The starting design was a nanobody modelled against a DUF7673 domain-containing protein from Rhodanobacter, which it engaged through all three CDR loops.

Target: MAIPDLSVIISAPAEHDPTQPTPEELAAMHHLAEVALGNSGQASRCANFLLAWADADSFGAYDPTDIWACDPTVIRDTVTVFGLIARVSECPELLDPTIRDELAAIATKWRR

Starting nanobody: EVQLVESGGGLVQAGGSLRLSCAASGSISSAIRVGWYRQAPGKQRVVVASITKRGYKKYSNSVKGRFTISRDNAKNTVYLQMNSLKPEDTAVYYCWLLDTDFRDYWGQGTQVTVSS

The two are predicted to dock like this:
């Protein structure tokens, strides 16, 4: 199936509020949380990333080489979310309150 | 369970200042975030300011440059210094704490009223 115009698909609406997550960034956050709650070998690596964003002092720092052991979709989503972190400089539960239950479950599953 | 008690609210003229305090029954040094929310009549409760364990402060755009959040771990207290107050700052202000289980704790709230 031909994609009618990649520039239209890649060019998200120009009027997006830069202080808010885009739909793609929100989807990436939630996909990483879903993976972190699963049983795959990359689950702990997604958890490390999200929990470090929430509070590295309490949960530990993220090792960026964790990305080497992740599937391409997780790699893309991690990069997407890191861009969001850099752009808005805000904690995940304040950007999207709906991720908070997932973060609580992730913390319970992966807390040392 | 953490209990939070606010003080320092009241009535003030526009342009004035108030300092809110929040005393916590548990240690605030272990909290992920502590801060202040406010709820104006007929509006949803919204974040005003927060401070992380490491001391990073964040403010809503409507209060940036006028309000200052701080914490005193020795006194187990969080403060909000509110300067250049405007009538739109009128609200009930709530102290807030988020723990490492991502559980919220809220104070009872303190009324701040800014007359024009």
């Amino acid at each position: 199936m031909a994609i009618p115009d990649l520039s239209v698909i890649i060019s998200a609406p120009a009027e997006h509020d830069p202080t808010q997550p885009t739909p793609e960034e929100l989807a990436a956050m939630h996909h990483l949380a879903e993976v972190a709650l699963g049983n795959s070998g990359q689950a702990s690596r997604c958890a490390n990333f999200l929990l470090a964003w929430a509070d590295a002092d309490s949960f530990g720092a993220y090792d960026p080489t964790d990305i080497w052991a992740c599937d391409p979709t997780v790699i893309r989503d991690t990069v997407t979310v890191f861009g969001l972190i850099a752009r808005v400089s805000e904690c995940p539960e304040l950007l999207d309150p709906t991720i908070r239950d997932e973060l609580a479950a992730i913390a319970t599953k992966w807390r040392r | 369970e953490v209990q939070l008690v606010e003080s320092g609210g009241g009535l003030v003229q526009a342009g004035g200042s108030l300092r809110l305090s929040c005393a916590a029954s548990g240690s605030i040094s272990s909290a992920i975030r502590v801060g202040w929310y406010r709820q104006a009549p007929g509006k949803q409760r919204v974040v005003v300011a927060s401070i992380t364990k490491r001391g990073y402060k964040k403010y809503s755009n409507s209060v940036k440059g006028r309000f200052t959040i701080s914490r005193d771990n020795a006194k187990n207290t969080v403060y909000l210094q509110m300067n250049s107050l405007k009538p739109e700052d009128t609200a009930v202000y709530y102290c807030w704490l988020l723990d490492t289980d991502f559980r919220d704790y809220w104070g009872q709230g303190t009324q701040v009223t800014v007359s024009s």

All structures and effects on binding were computed, not measured. Residues are numbered sequentially along each chain, without an antibody numbering scheme.

In CDR1, Ile32 lay against target Asp55 and Phe59, and Arg33 formed salt bridges with target Glu90 and Glu93. In CDR2, Lys53 and Arg54 met target Asp57. In CDR3, Phe102 nestled among target Leu51, Ala54, Phe59, Arg100, Leu103, Ala104 and Ala107, while Asp101 and Asp104 paired with target Arg111 and Arg100, respectively. This design was the first baseline, and each variant was built on and compared with the best design so far.

Changing isoleucine 32 to glutamate and arginine 33 to asparagine decreased predicted affinity. The binder adopted a different pose, in which Glu32 had no lasting partner and Asn33 touched target Ala69. Removing a positive charge and adding a negative one probably suited this acidic surface poorly.

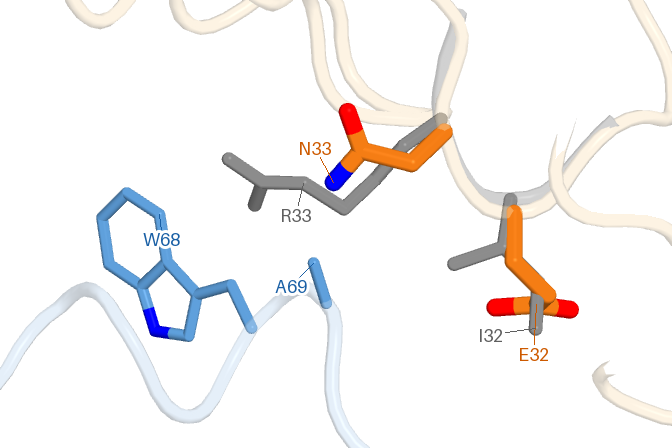
Isoleucine 32 to glutamate and arginine 33 to asparagine near target Trp68 and Ala69, with the old binder laid onto the new pose (old side chains gray, new orange, target blue). Throughout, dashed lines are the polar contacts of just the one model drawn; the text goes by what most predictions agree on, which may be fewer bonds.

With serine 50 changed to glycine and phenylalanine 102 to leucine, predicted affinity fell sharply. No reliable pose emerged. Ser50 in CDR2 had only grazed target Leu94, so losing the ring from the hydrophobic pocket was the likelier cause, although the edits were not separated.

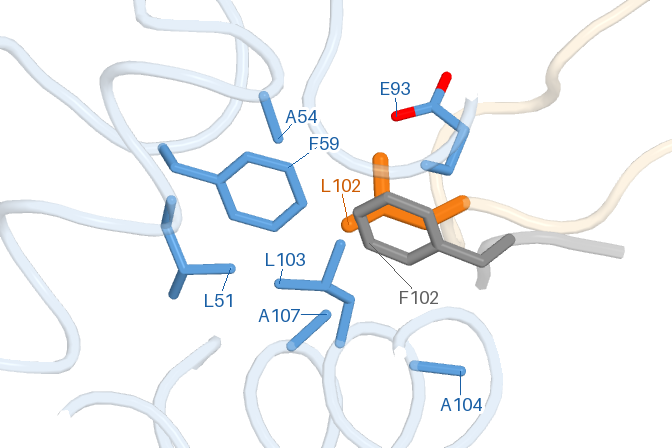
Phenylalanine 102 to leucine, with target Leu51, Phe59 and Leu103.

Isoleucine 32 to aspartate alone caused a large decrease in predicted affinity. The binder could not be placed with confidence. A carboxylate would offer target Phe59 little nonpolar surface and could repel target Asp55.

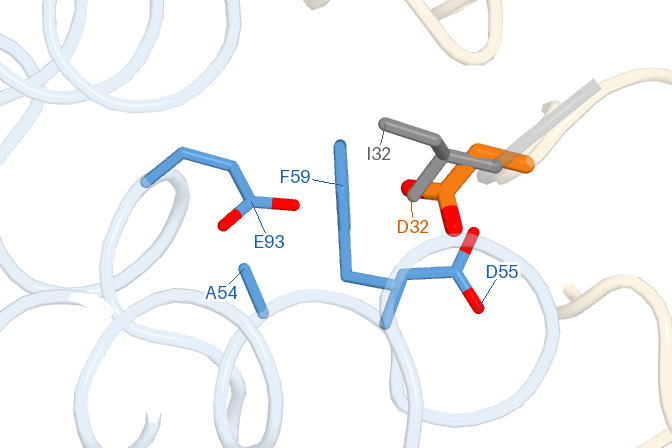
Isoleucine 32 to aspartate, with target Asp55 and Phe59.

Arginine 54 to alanine, combined with phenylalanine 102 to isoleucine, also lowered predicted affinity greatly. The pose became uncertain. Alanine could not keep the salt bridge to target Asp57, and branched isoleucine may have filled the pocket less well than a flat ring.

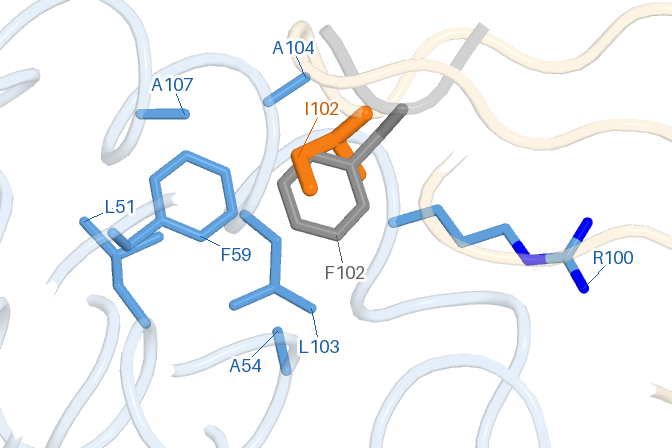
Phenylalanine 102 to isoleucine, with target Leu51, Phe59 and Leu103.

Changing aspartate 104 to glutamine increased predicted affinity. The longer, neutral side chain rested against target Arg100 in place of the salt bridge, while the binder's Ile32 lost target Phe59 and its Lys58 lost target Glu90. These contacts did not explain the gain, though exposed salt bridges often contribute little. This variant became the baseline.

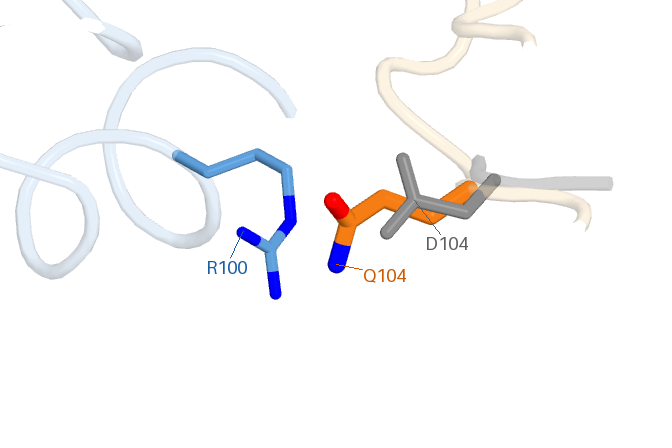
Aspartate 104 to glutamine, with target Arg100.

Predicted affinity dropped steeply when arginine 33 became threonine and arginine 54 became glycine. In the baseline, Arg33 had hydrogen-bonded to the backbone of target Ala54 and paired with target Glu93, while Arg54 had paired with target Asp57. Removing both positive charges plausibly accounted for the lack of a dependable pose.

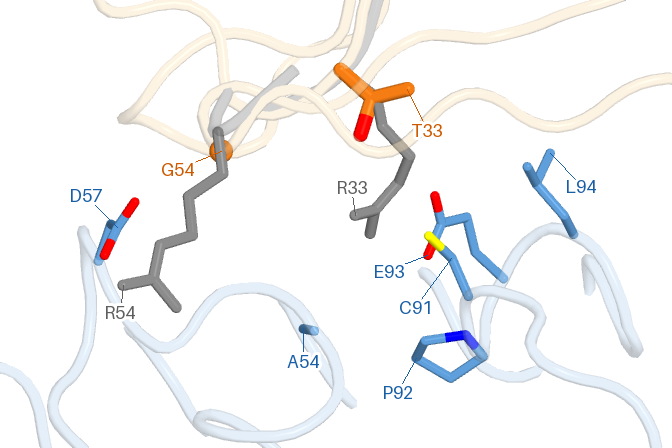
Arginine 33 to threonine and arginine 54 to glycine near target Asp57 and Glu93, with the variant laid onto the earlier pose.

Leucine 98 to alanine with threonine 100 to valine, both in CDR3, produced a large decrease in predicted affinity. Leu98 had leaned on target Glu93, which alanine scarcely reached. Val100 lost the backbone hydrogen bond to target Arg111, and the binder's Lys53 lost its bond to target Ser58. Since valine retains the same backbone groups, the loop may have shifted.

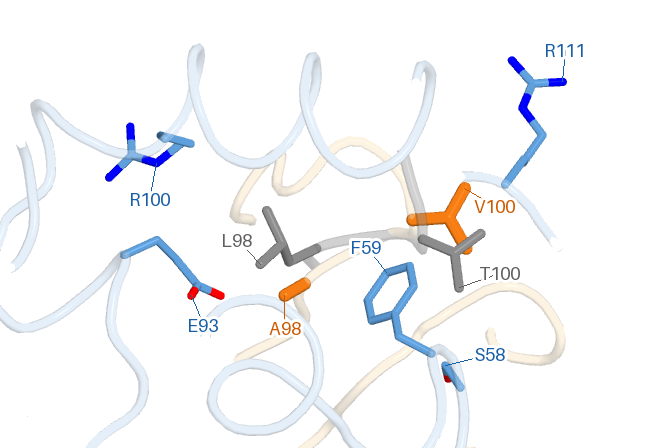
Leucine 98 to alanine and threonine 100 to valine, with target Glu93 and Arg111.

On its own, phenylalanine 102 to asparagine greatly reduced predicted affinity. No convincing complex formed, presumably because a small polar amide could not replace the ring against target Leu51, Phe59 and Leu103.

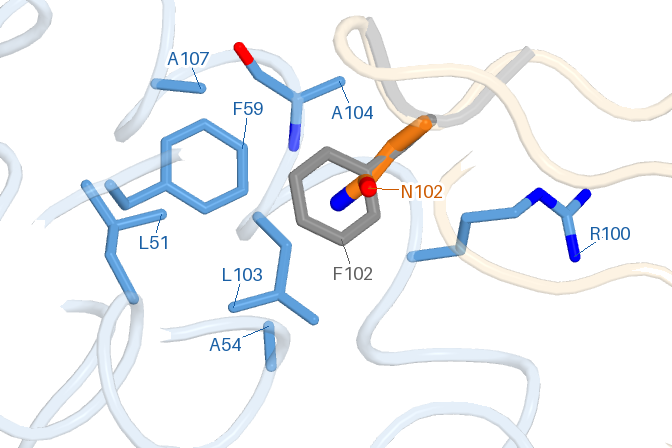
Phenylalanine 102 to asparagine near target Leu51, Phe59 and Leu103, with the variant laid onto the earlier pose.

Pairing isoleucine 32 to histidine with phenylalanine 102 to tyrosine decreased predicted affinity severely. The binder's position was unresolved. Histidine replaced an aliphatic contact with target Asp55, and tyrosine added a hydroxyl to a ring in a largely nonpolar pocket. Either could have been responsible.

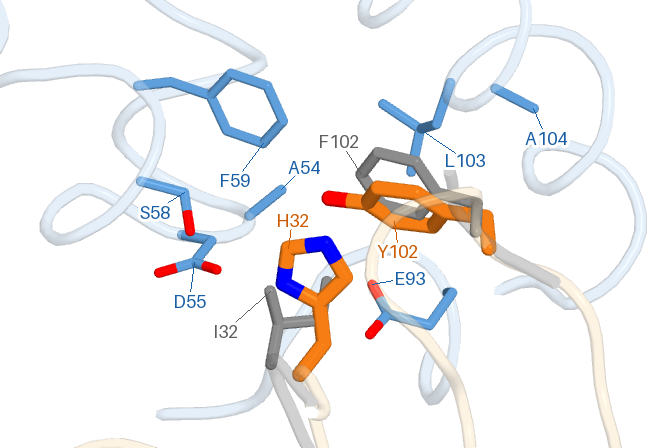
Isoleucine 32 to histidine and phenylalanine 102 to tyrosine, with target Asp55, Phe59 and Leu103.

For lysine 53 to tyrosine with threonine 100 to glutamate, predicted affinity was much lower. Tyr53 touched target Ser58 without lysine's hydrogen bond, and Glu100 gave up the bond to target Arg111, only brushing target Ala104. The pose shifted, and the binder's Arg33 left target Ala54, Cys91 and Glu93 for Asp55 and Asp57. The new contacts apparently did not compensate.

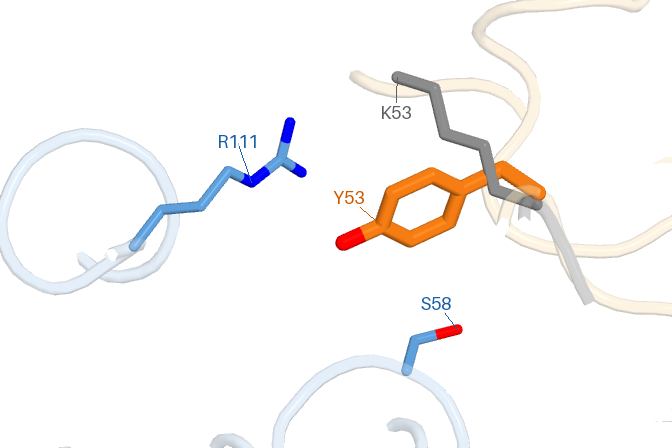
Lysine 53 to tyrosine near target Ser58 and Arg111, with the old binder laid onto the new pose.

Leucine 98 to tyrosine together with phenylalanine 102 to tyrosine brought a steep fall in predicted affinity. No pose was trustworthy. Added bulk beside target Glu93 may have contributed, but both variants containing Tyr102 behaved alike, casting suspicion on its hydroxyl.

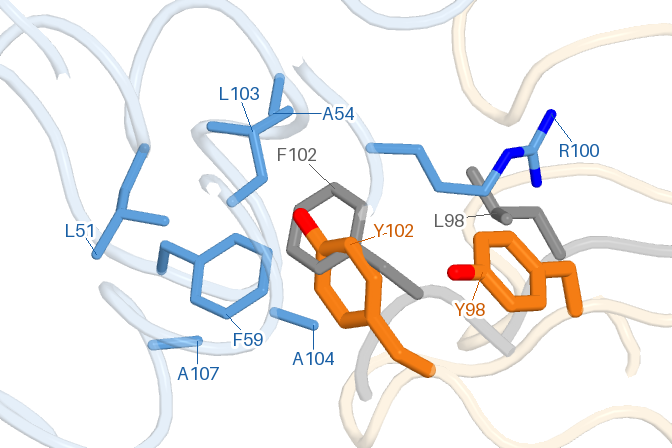
Leucine 98 and phenylalanine 102 each to tyrosine, with target Leu51, Phe59 and Leu103.

Changing threonine 100 to valine while returning glutamine 104 to aspartate decreased predicted affinity. Val100 touched target Phe59 but again lacked the bond to target Arg111. Asp104 regained its salt bridge to target Arg100, and the binder's Phe102 lost target Leu51. Because the reversion undid an earlier gain, valine's share was unclear.

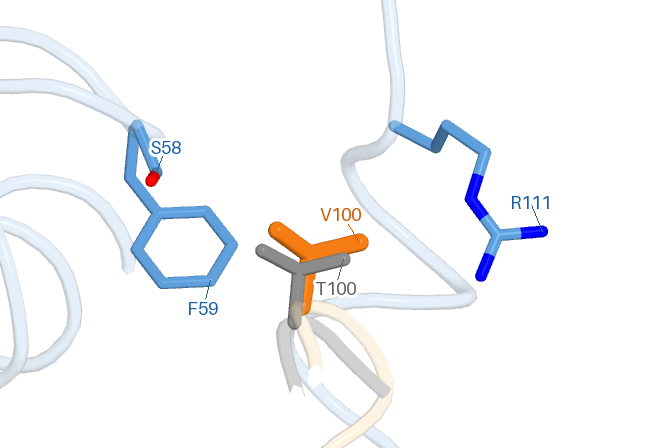
Threonine 100 to valine, with target Ser58, Phe59 and Arg111.

Isoleucine 32 to leucine raised predicted affinity. Isoleucine had reached only target Asp55 in the baseline, whereas leucine also met target Phe59, and the binder's Lys53 gained contact with target Asp55. Moving the branch farther from the backbone apparently improved the fit at the same size. Leu32 joined Gln104 in the baseline.

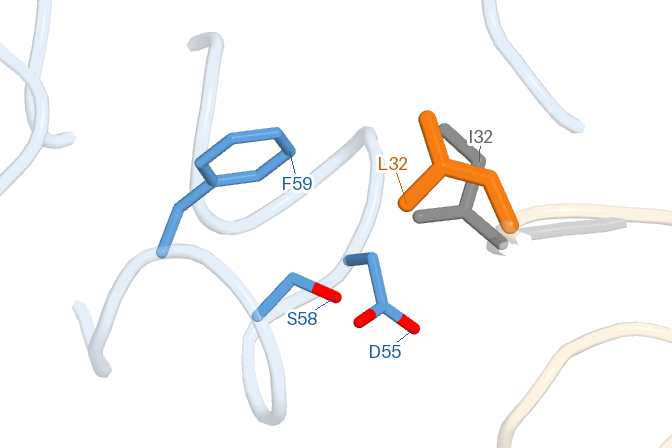
Isoleucine 32 to leucine, with target Asp55, Ser58 and Phe59.

Predicted affinity decreased with threonine 52 to aspartate in CDR2. Threonine had skimmed target Cys91, but aspartate found no stable partner, and the binder's Phe102 lost a backbone hydrogen bond to target Arg100. An added negative charge facing an acidic region may have been unfavorable.

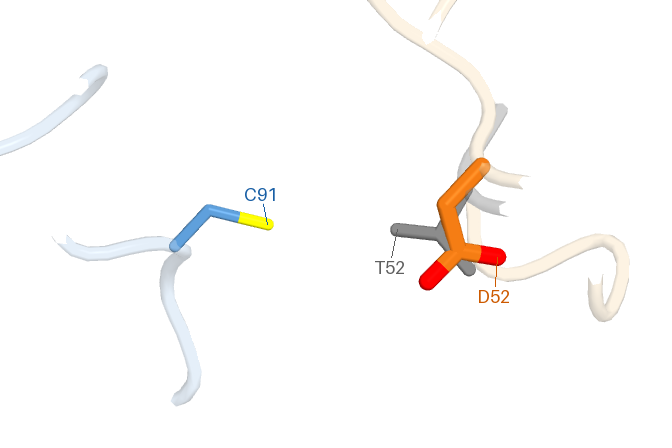
Threonine 52 to aspartate, with target Cys91.

Phenylalanine 102 to methionine led to a large loss of predicted affinity. The binder had no well-defined placement. Because methionine is also hydrophobic, this single edit suggested that the pocket needed the ring's shape and rigidity as well.

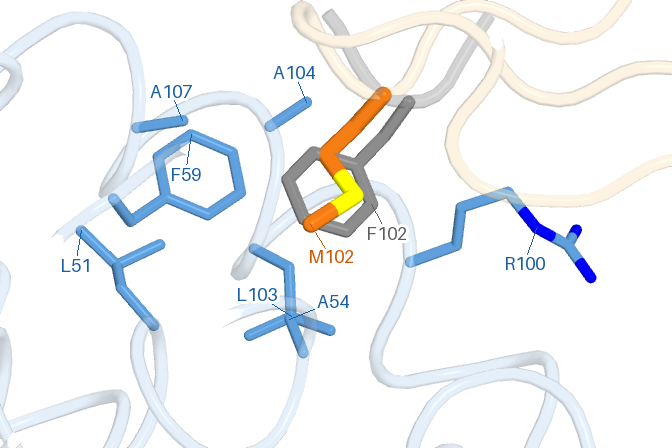
Phenylalanine 102 to methionine, with target Leu51, Phe59 and Leu103.

Two CDR2 edits, tyrosine 56 to phenylalanine and lysine 58 to serine, increased predicted affinity. Tyr56 had made no persistent contact, but Phe56 settled against target Ser89. Lys58 had hydrogen-bonded to the backbone of that serine, whereas the binder's new Ser58 bonded to target Glu90. The pair may have fitted this target loop more closely, though neither edit could be credited alone. Both entered the baseline.

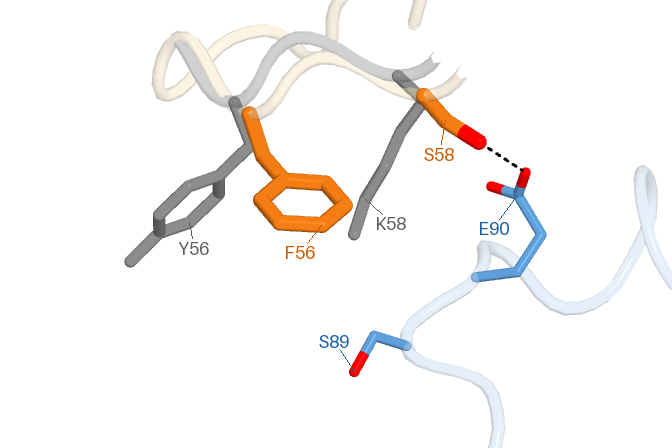
Tyrosine 56 to phenylalanine and lysine 58 to serine, with target Ser89 and Glu90.

Changing leucine 32 to tyrosine sharply decreased predicted affinity. No credible pose remained. The phenol ring was probably too bulky for the space leucine had occupied beside target Asp55 and Phe59.

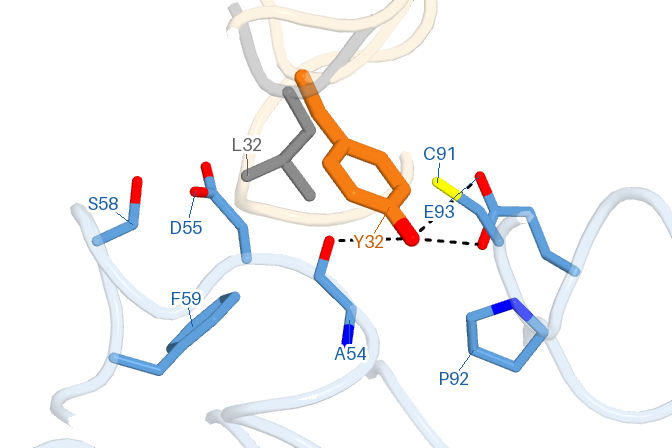
Leucine 32 to tyrosine, with target Asp55 and Phe59.

Phenylalanine 56 to tryptophan left predicted affinity essentially unchanged. Tryptophan exchanged the ring's contact with target Ser89 for a hydrogen bond to its backbone, apparently an even trade. The baseline kept Phe56.

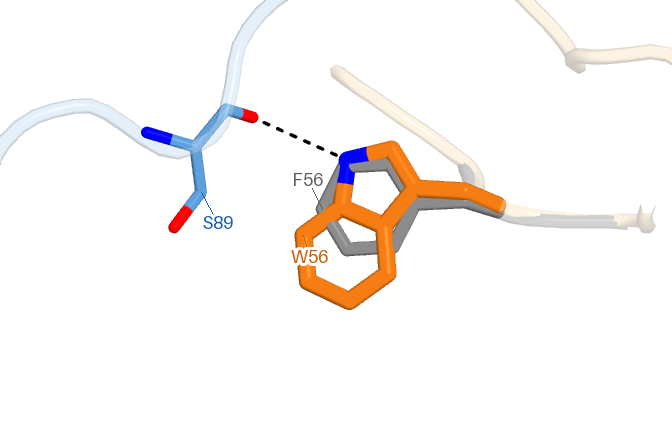
Phenylalanine 56 to tryptophan, with target Ser89.

The best design overall therefore carried Leu32, Phe56, Ser58 and Gln104. Its interface was modelled with confidence, and its predicted affinity was far above that of the start.

Final nanobody: EVQLVESGGGLVQAGGSLRLSCAASGSISSALRVGWYRQAPGKQRVVVASITKRGFKSYSNSVKGRFTISRDNAKNTVYLQMNSLKPEDTAVYYCWLLDTDFRQYWGQGTQVTVSS

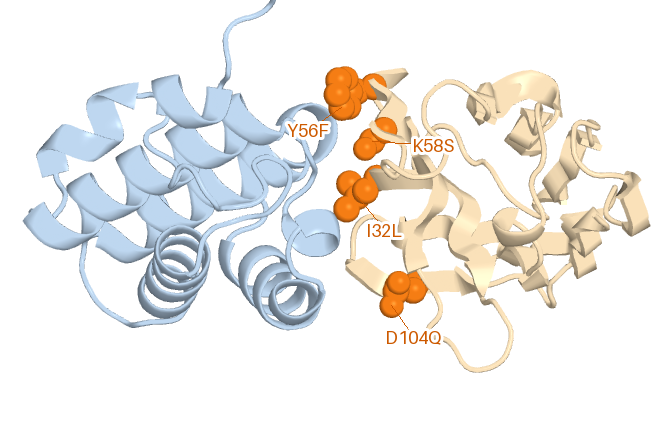
The final complex, with the target pale blue, the binder pale orange and side chains that differ from the start as orange spheres.

Above all, the predictions favored phenylalanine at binder position 102, in the pocket lined by target Leu51, Phe59 and Leu103. Asparagine and methionine each sharply lowered predicted affinity, as did paired edits containing leucine, isoleucine or tyrosine there. Position 32 favored a medium aliphatic side chain against target Asp55 and Phe59, preferably leucine, and disfavored aspartate and tyrosine. Position 104 favored glutamine over aspartate beside target Arg100. The target's Ser89–Glu90 loop suited phenylalanine or tryptophan at binder position 56 together with serine at 58.

The predictions also supported keeping the binder's Arg33, Lys53 and Arg54 toward the target's acidic residues, Leu98 against target Glu93 and Thr100 beside target Arg111, although these were edited only in combination. The salt bridge from binder Asp101 to target Arg111 remained in the final design but was never tested. The changes to avoid were replacing the ring at 102, adding bulk at 32 and placing negative charge at 32 or 52.